# Shaping a nanobody against an MmcQ/YjbR family protein

Our target was an MmcQ/YjbR family DNA-binding protein from Corynebacterium.

Target sequence: MSLSPSLHSLVRDVALQQANAEEMPFAGTWEAFKVKGKWFALLGMLNGKQILNVKVDPFEGERLRETYRGITPGYHMNKRHWITITEGEDVPAELVKELVVDSYRLVSGL

Starting nanobody, numbered sequentially along the chain: EVQLVESGGGVVQPGGSLRLSCVASRIILGGRSTAWYRQTPGNQRDWLATIFASGLKLYADSVKGRFTVSRDNAKNTVYLQMNSLRPEDTALYYCRDSMNGYWGQGTLVTVSS

The predicted pose of the binder on its target:
Amino acid sequence: MSLSPSLHSLVRDVALQQANAEEMPFAGTWEAFKVKGKWFALLGMLNGKQILNVKVDPFEGERLRETYRGITPGYHMNKRHWITITEGEDVPAELVKELVVDSYRLVSGL
Amino acid sequence: EVQLVESGGGVVQPGGSLRLSCVASRIILGGRSTAWYRQTPGNQRDWLATIFASGLKLYADSVKGRFTVSRDNAKNTVYLQMNSLRPEDTALYYCRDSMNGYWGQGTLVTVSS
């Protein structure tokens, strides 16, 4: 058992628990999670740190970026609808889990 | 289609309390994130609070400690309990379903002597 799971390990666990979620490699070193053929979470590296891209409601995304240093506009994604979460910053693990689930629900429409 | 209906607004004196309600049709709020916003005349809507599907709650600094968001799944209702109200809390209050981007119609809160 991991005593201190990484961002990617945490996200992988949550994403694969979602119904009909599919994991696949993306762009060499990235991992993507899809539902109904659409991405809801992408895992990668930026400046030596693990990152996560998730889809968000634009209004919520704006506030999250203002509240957390570790949340920035979606790296290589539509900046209005996507955010990037960077490991080792101020974003609690429980919020990361919620944001992955919210992204899944946004993309799947339930 | 999907509708969100806010209620519980009214006129209250400074220092008073109000509880706002947001009831949804055609969606179940218990499995979704719901947020509260407010809008003053001539300004954009300001975010106040979010309750996530799990029950995790997030607040704007301007209302932290005074406002509480909660959900009653049996009534398919999300609440905003507003305490220690101030004149600057006077606004039209909206709930929003973040998952589908729907807004309610709004309920007016007026804080004045």

Every structure and every change in binding here came from a computer's assessment of predicted complexes, and none was measured.

## 1. R96K

We began with R96K, in the nanobody's CDR3, and it was predicted to diminish binding. The arginine had formed a salt bridge with the target's D57 while resting against its F59. With lysine, the nanobody could not be placed reliably. Lysine kept the positive charge, so what was missing? Probably arginine's flat guanidinium group, which suits both pairing with a carboxylate and lying against a ring. The starting design remained the current lead.

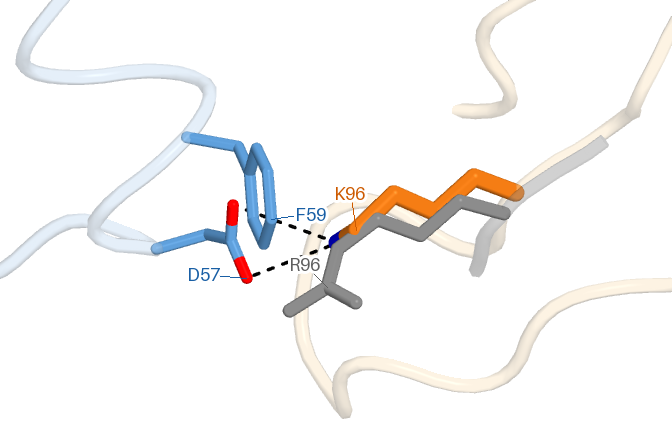
R96K beside target D57 and F59, with the old side chain in gray, the new one in orange and the target's residues in blue. Here and below, any dashes link polar atoms that lie close in one sampled model; some don't hold up in repeat predictions, and the text doesn't count them.

## 2. S98V

In the same loop, S98V was computed to be unfavorable. The serine had sat against target D57, and the valine version yielded no trustworthy complex. A branched, greasy side chain may have been a poor neighbor for a charged carboxylate. Serine stayed.

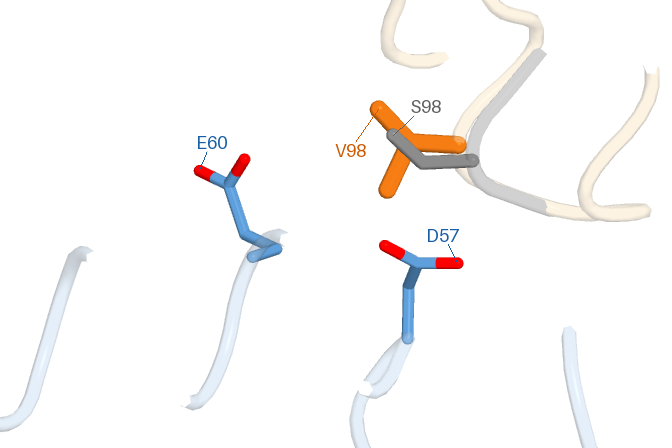
S98V with the target's D57 and E60.

## 3. L56P and L58Y

This step paired L56P with L58Y in CDR2, giving what was expected to be a weaker binder. The nanobody's L56 had lain against E94, L95 and E98 on a target helix, while its L58 only grazed target L64 and Y68. The new binding arrangement was uncertain. Proline might have constrained the backbone, or tyrosine might have crowded the interface, but we could not separate their effects. Neither was kept.

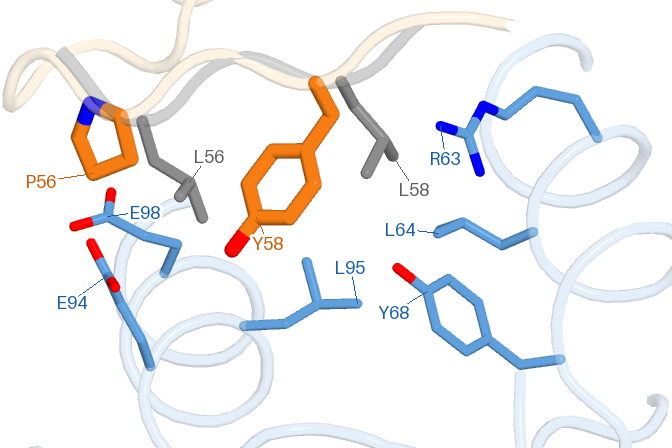
L56P and L58Y among target R63, L64, Y68, E94, L95 and E98.

## 4. L58F and S98D

Together, L58F and S98D were predicted to diminish binding, and both were discarded. Again there was no dependable structure to inspect. Since the nanobody's S98 had touched target D57, repulsion between aspartates was a reasonable suspicion. Still, the phenylalanine, replacing a leucine near target L64 and Y68, could also have been responsible.

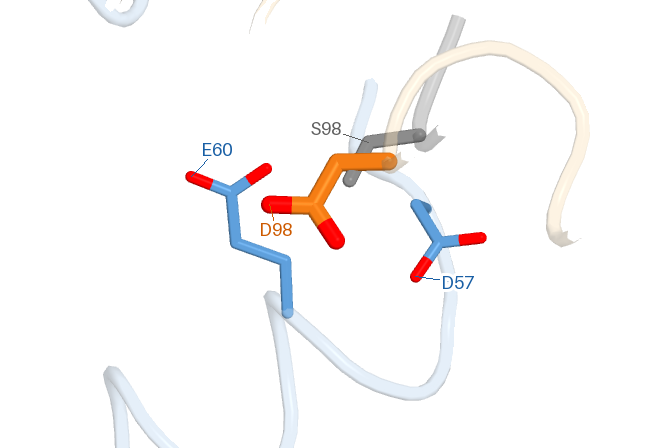
S98D with target D57 and E60.

## 5. F52Y

Next came F52Y in CDR2, which was predicted to boost binding greatly. The phenylalanine had packed against target L95 and E98. Tyrosine preserved that packing and added hydrogen bonds to E60 and R63, on another target helix.

Think about that hydroxyl: it can both donate and accept hydrogen bonds, which plausibly suited a site offering an acid and a base together. The surroundings adjusted too. The nanobody's T50 gained a hydrogen bond to target R63, its L58 settled against target L95, and its R96 took over from its S98 in packing against target D57. This design became the current lead.

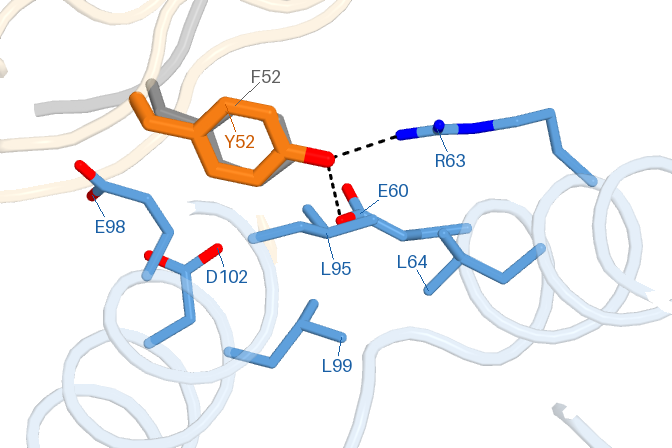
F52Y among target residues including E60, R63, L95 and E98.

## 6. R32Y and L58K

With R32Y in CDR1 and L58K in CDR2, predicted binding was essentially unchanged. Tyrosine retained the arginine's hydrogen bond to the backbone of target L110 and added packing against target R105 and L110. Lysine gave up the leucine's contact with target L95 and only brushed the nearby surface. A gain may have offset a loss, or neither mattered much. We moved on without them.

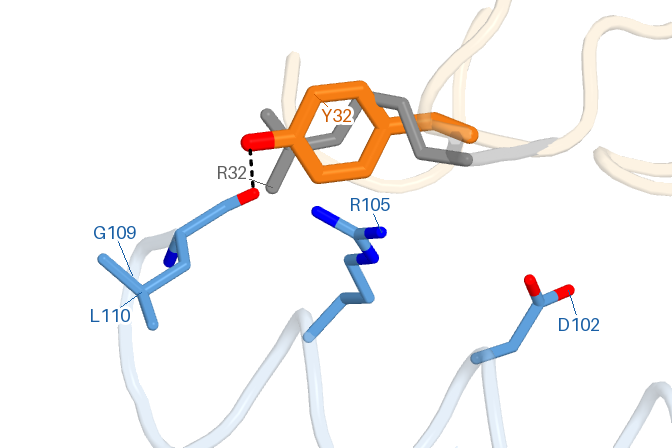
R32Y near target D102, R105, G109 and L110.

## 7. G31L

Also in CDR1, G31L was computed to be neutral. Glycine had made a backbone hydrogen bond to target R105. Leucine packed against that arginine instead, and the nanobody's R32 joined in. There was evidently room for a side chain, but no clear reward, so the current lead kept its glycine.

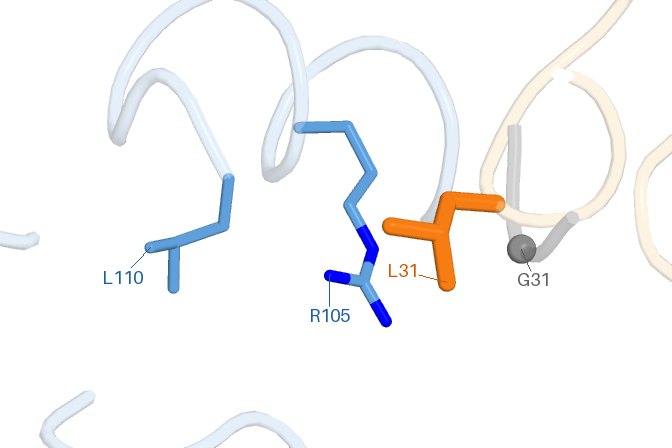
G31L beside target R105 and L110.

## 8. L56F

Back in CDR2, L56F left the expected binding about where it was. In the current lead, this leucine touched target E94, and phenylalanine reached target E98 as well. Either could presumably rest along the carbon portion of a glutamate, and the broader contact brought no advantage. Leucine was retained.

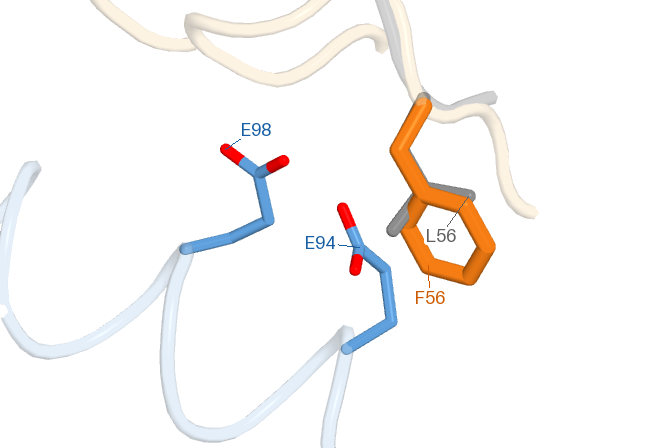
L56F with target E94 and E98.

## 9. L56S

At the same position, L56S was computed to be strongly unfavorable. Where leucine had rested on target E94, serine left us without a convincing placement of the nanobody. Put that beside the tolerated phenylalanine and the setback with the proline-containing pair, and the likely lesson was that this position needed a sizeable hydrophobic side chain, even opposite an acidic residue. The current lead stood.

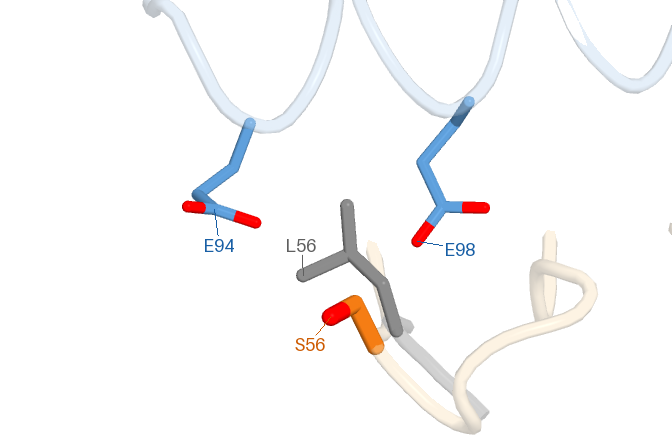
L56S with target E94 and E98.

## 10. Y52T

The Y52T variant was expected to be a far weaker binder, and it was set aside. Tyrosine had linked target E60 and R63 with target L95 and E98, whereas threonine gave no reliable complex. Threonine has a hydroxyl too, but it probably lacked the reach to deliver it, and it had no ring to supply the packing.

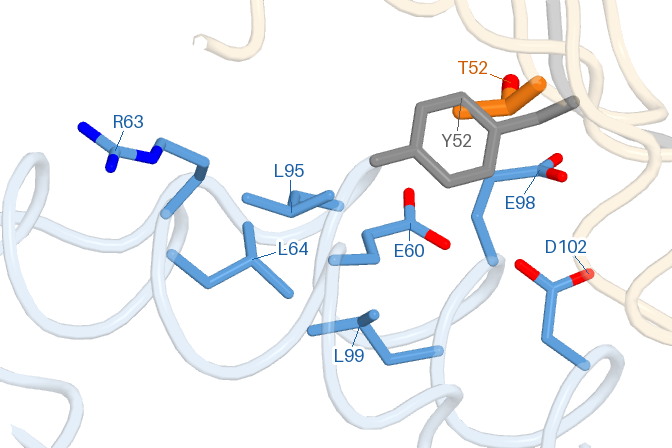
Y52T among target residues including E60, R63, L95 and E98.

## 11. A53G and N100S

This step combined A53G in CDR2 with N100S in CDR3, and the pair was predicted to boost binding. Their own contacts did not explain why. Alanine had only skimmed target E98 and V101, glycine skimmed just E98, and neither residue at nanobody position 100 touched the target consistently.

Elsewhere, the nanobody's Y37 gained a hydrogen bond to the backbone of target F59, its Y52 packed against target E60, and its S98 returned to target D57, while its M99 lost contact with target G109. Perhaps the smaller residues let the loops settle differently, though neither could be credited alone. Both joined F52Y in the current lead.

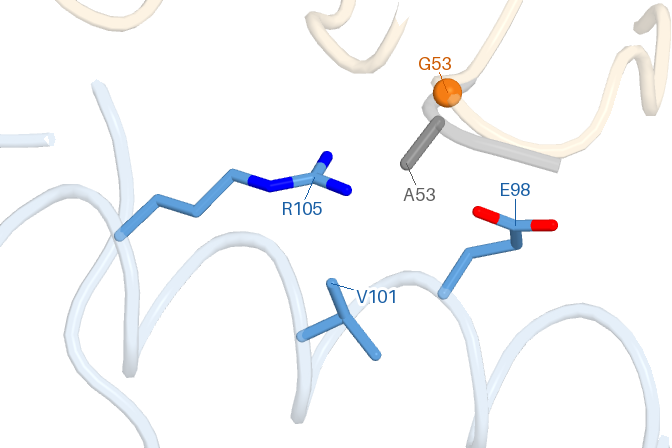
A53G near target E98, V101 and R105.

## 12. T50W

A large drop in binding was predicted for T50W, in CDR2. Threonine had hydrogen-bonded to target R63, and tryptophan exchanged that for packing against target E60. The nanobody's Y52 also lost its bond to target R63, and its Y37 lost the bond to the target's F59 backbone. The bulky indole appeared to have disrupted a closely fitted polar network. Threonine stayed.

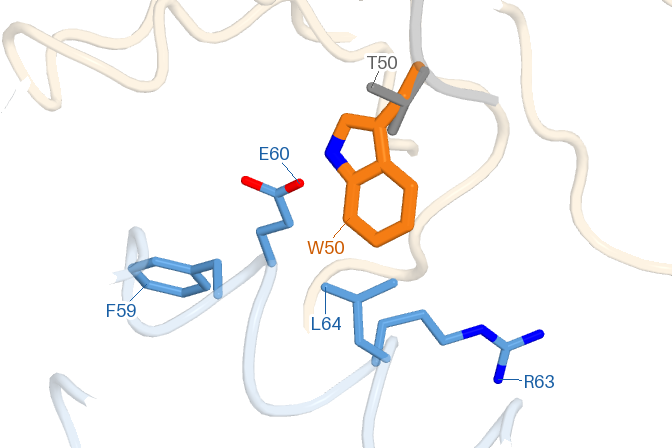
T50W among target F59, E60, R63 and L64.

## 13. Y52F and S54P

Making Y52F and S54P together was computed to be highly unfavorable. Phenylalanine packed against target E60, L64 and L95 but could not make tyrosine's hydrogen bonds to E60 and R63. Proline replaced serine's hydrogen bond to target E98 with packing against E94 and E98.

The nanobody's S33 and G53 found new hydrogen bonds, but those from its Y37 and T50 disappeared, as did the contact between its L56 and target E94. Given step 5, losing the tyrosine hydroxyl was a likely contributor, although proline's share remained unknown. Neither substitution went forward.

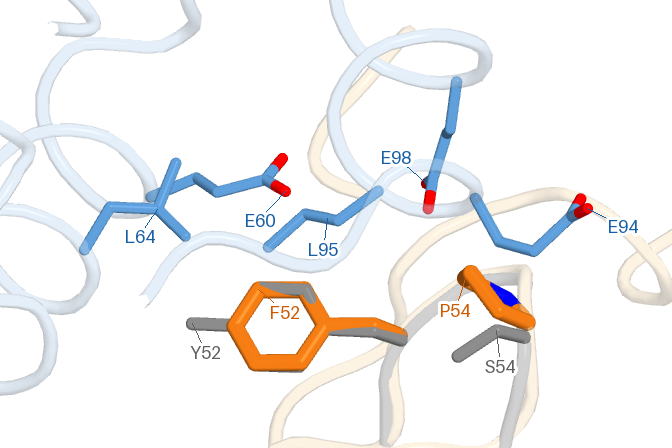
Y52F and S54P with target E60, L64, E94, L95 and E98, the old binder superimposed on the new pose.

## 14. R96G

Returning to CDR3, R96G was predicted to diminish binding sharply. Glycine made no lasting contact with the target, so the salt bridge to its D57 and the packing against its F59 vanished. The nanobody's Y37 also lost its hydrogen bond to target F59, and its Y52 stopped packing against target E60. Taken with the lysine result, this suggested that both the charge and the shape of arginine mattered. The current lead kept it.

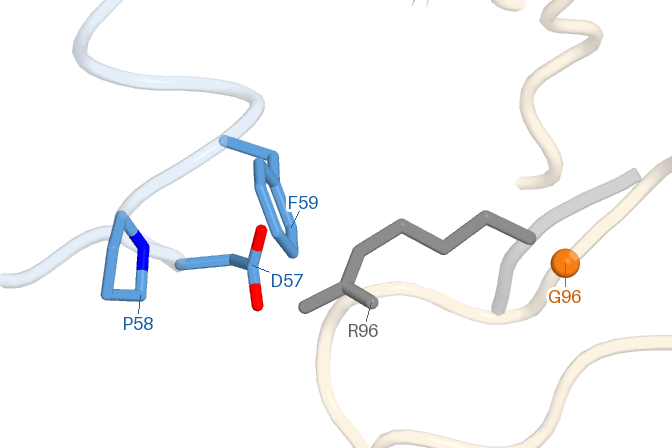
R96G beside target D57, P58 and F59.

## 15. S54Y

In CDR2, S54Y made no appreciable difference to computed binding. Serine's hydrogen bond to target E98 gave way to a backbone bond, and the ring lay against target E98 and V101. The nanobody's G53, G55 and L56 added backbone bonds to that same glutamate, while its Y37 lost the bond to target F59. Notice that a busier interface did not mean a better prediction, possibly because gains on one side came at a cost on the other. Serine was retained.

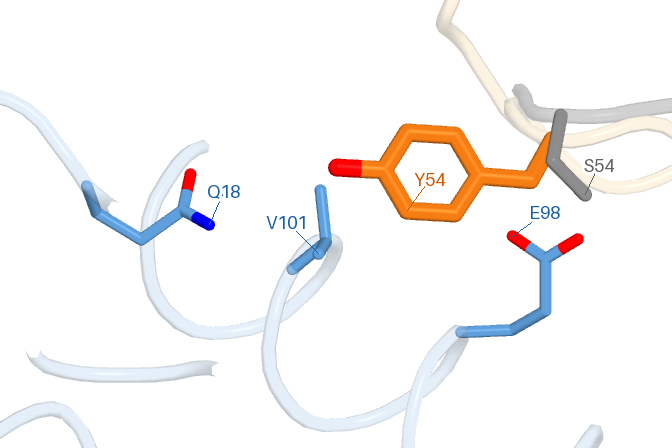
S54Y near target Q18, E98 and V101.

## 16. S98N

The CDR3 substitution S98N was computed to be favorable, and it entered the current lead. Asparagine packed against target D57 just as serine had, and the nanobody's Y52 lost its packing against target E60, so the contacts offered no clear explanation. Recalling valine, and more tentatively aspartate, we could infer a preference for a neutral, polar side chain here, with asparagine perhaps fitting better than serine.

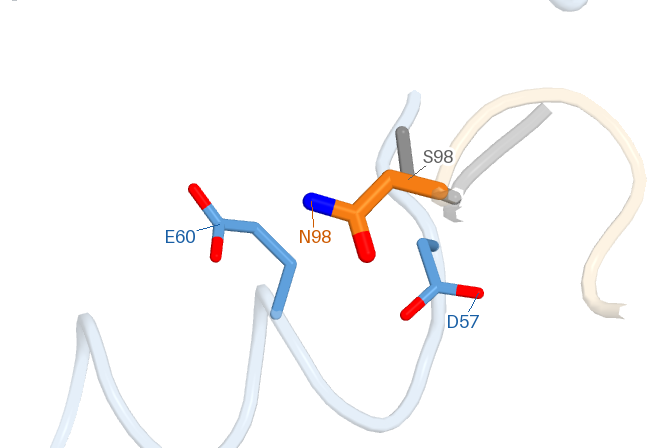
S98N with target D57 and E60.

## What the predictions favored

That brought us to the best design overall, which carried F52Y, A53G, S98N and N100S and was expected to be a far stronger binder than the start. Its interface was predicted with confidence.

Final nanobody sequence: EVQLVESGGGVVQPGGSLRLSCVASRIILGGRSTAWYRQTPGNQRDWLATIYGSGLKLYADSVKGRFTVSRDNAKNTVYLQMNSLRPEDTALYYCRDNMSGYWGQGTLVTVSS

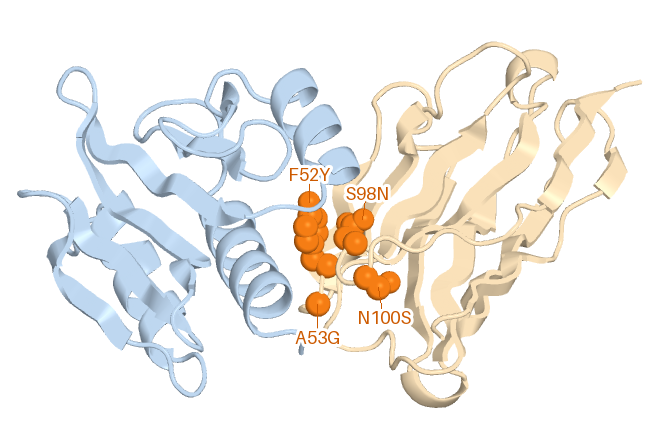
The whole final complex, with the target in pale blue, the binder in pale orange and the side chains that differ from the start as orange spheres.

So what did this target want? Above all, the predictions favored tyrosine at nanobody position 52, with its ring against target L95 and E98 and its hydroxyl bonding to target E60 and R63. A small, polar threonine at nanobody position 50 supported that network. They also favored arginine at nanobody position 96, against target D57 and F59, a neutral polar residue at 98, preferably asparagine, and a substantial hydrophobic residue at 56. Glycine at 53 and serine at 100 were favored as a pair.

Around those positions, the nanobody's framework residues Y37 and W103 met target F59, and its W47 met target R63, while its S33 and M99 engaged the helix around target D102. These were never varied, so their ideal side chains remained open. Nanobody positions 31 and 54 accepted larger residues without predicted benefit.

The predictions argued against shortening the nanobody's R96, stripping the ring or hydroxyl from its Y52, crowding position 50 with tryptophan, shrinking 56 to serine, or putting valine at 98. With less certainty, because they came in pairs, they also discouraged proline at 54 or 56, an aromatic residue at 58, and a negative charge at 98.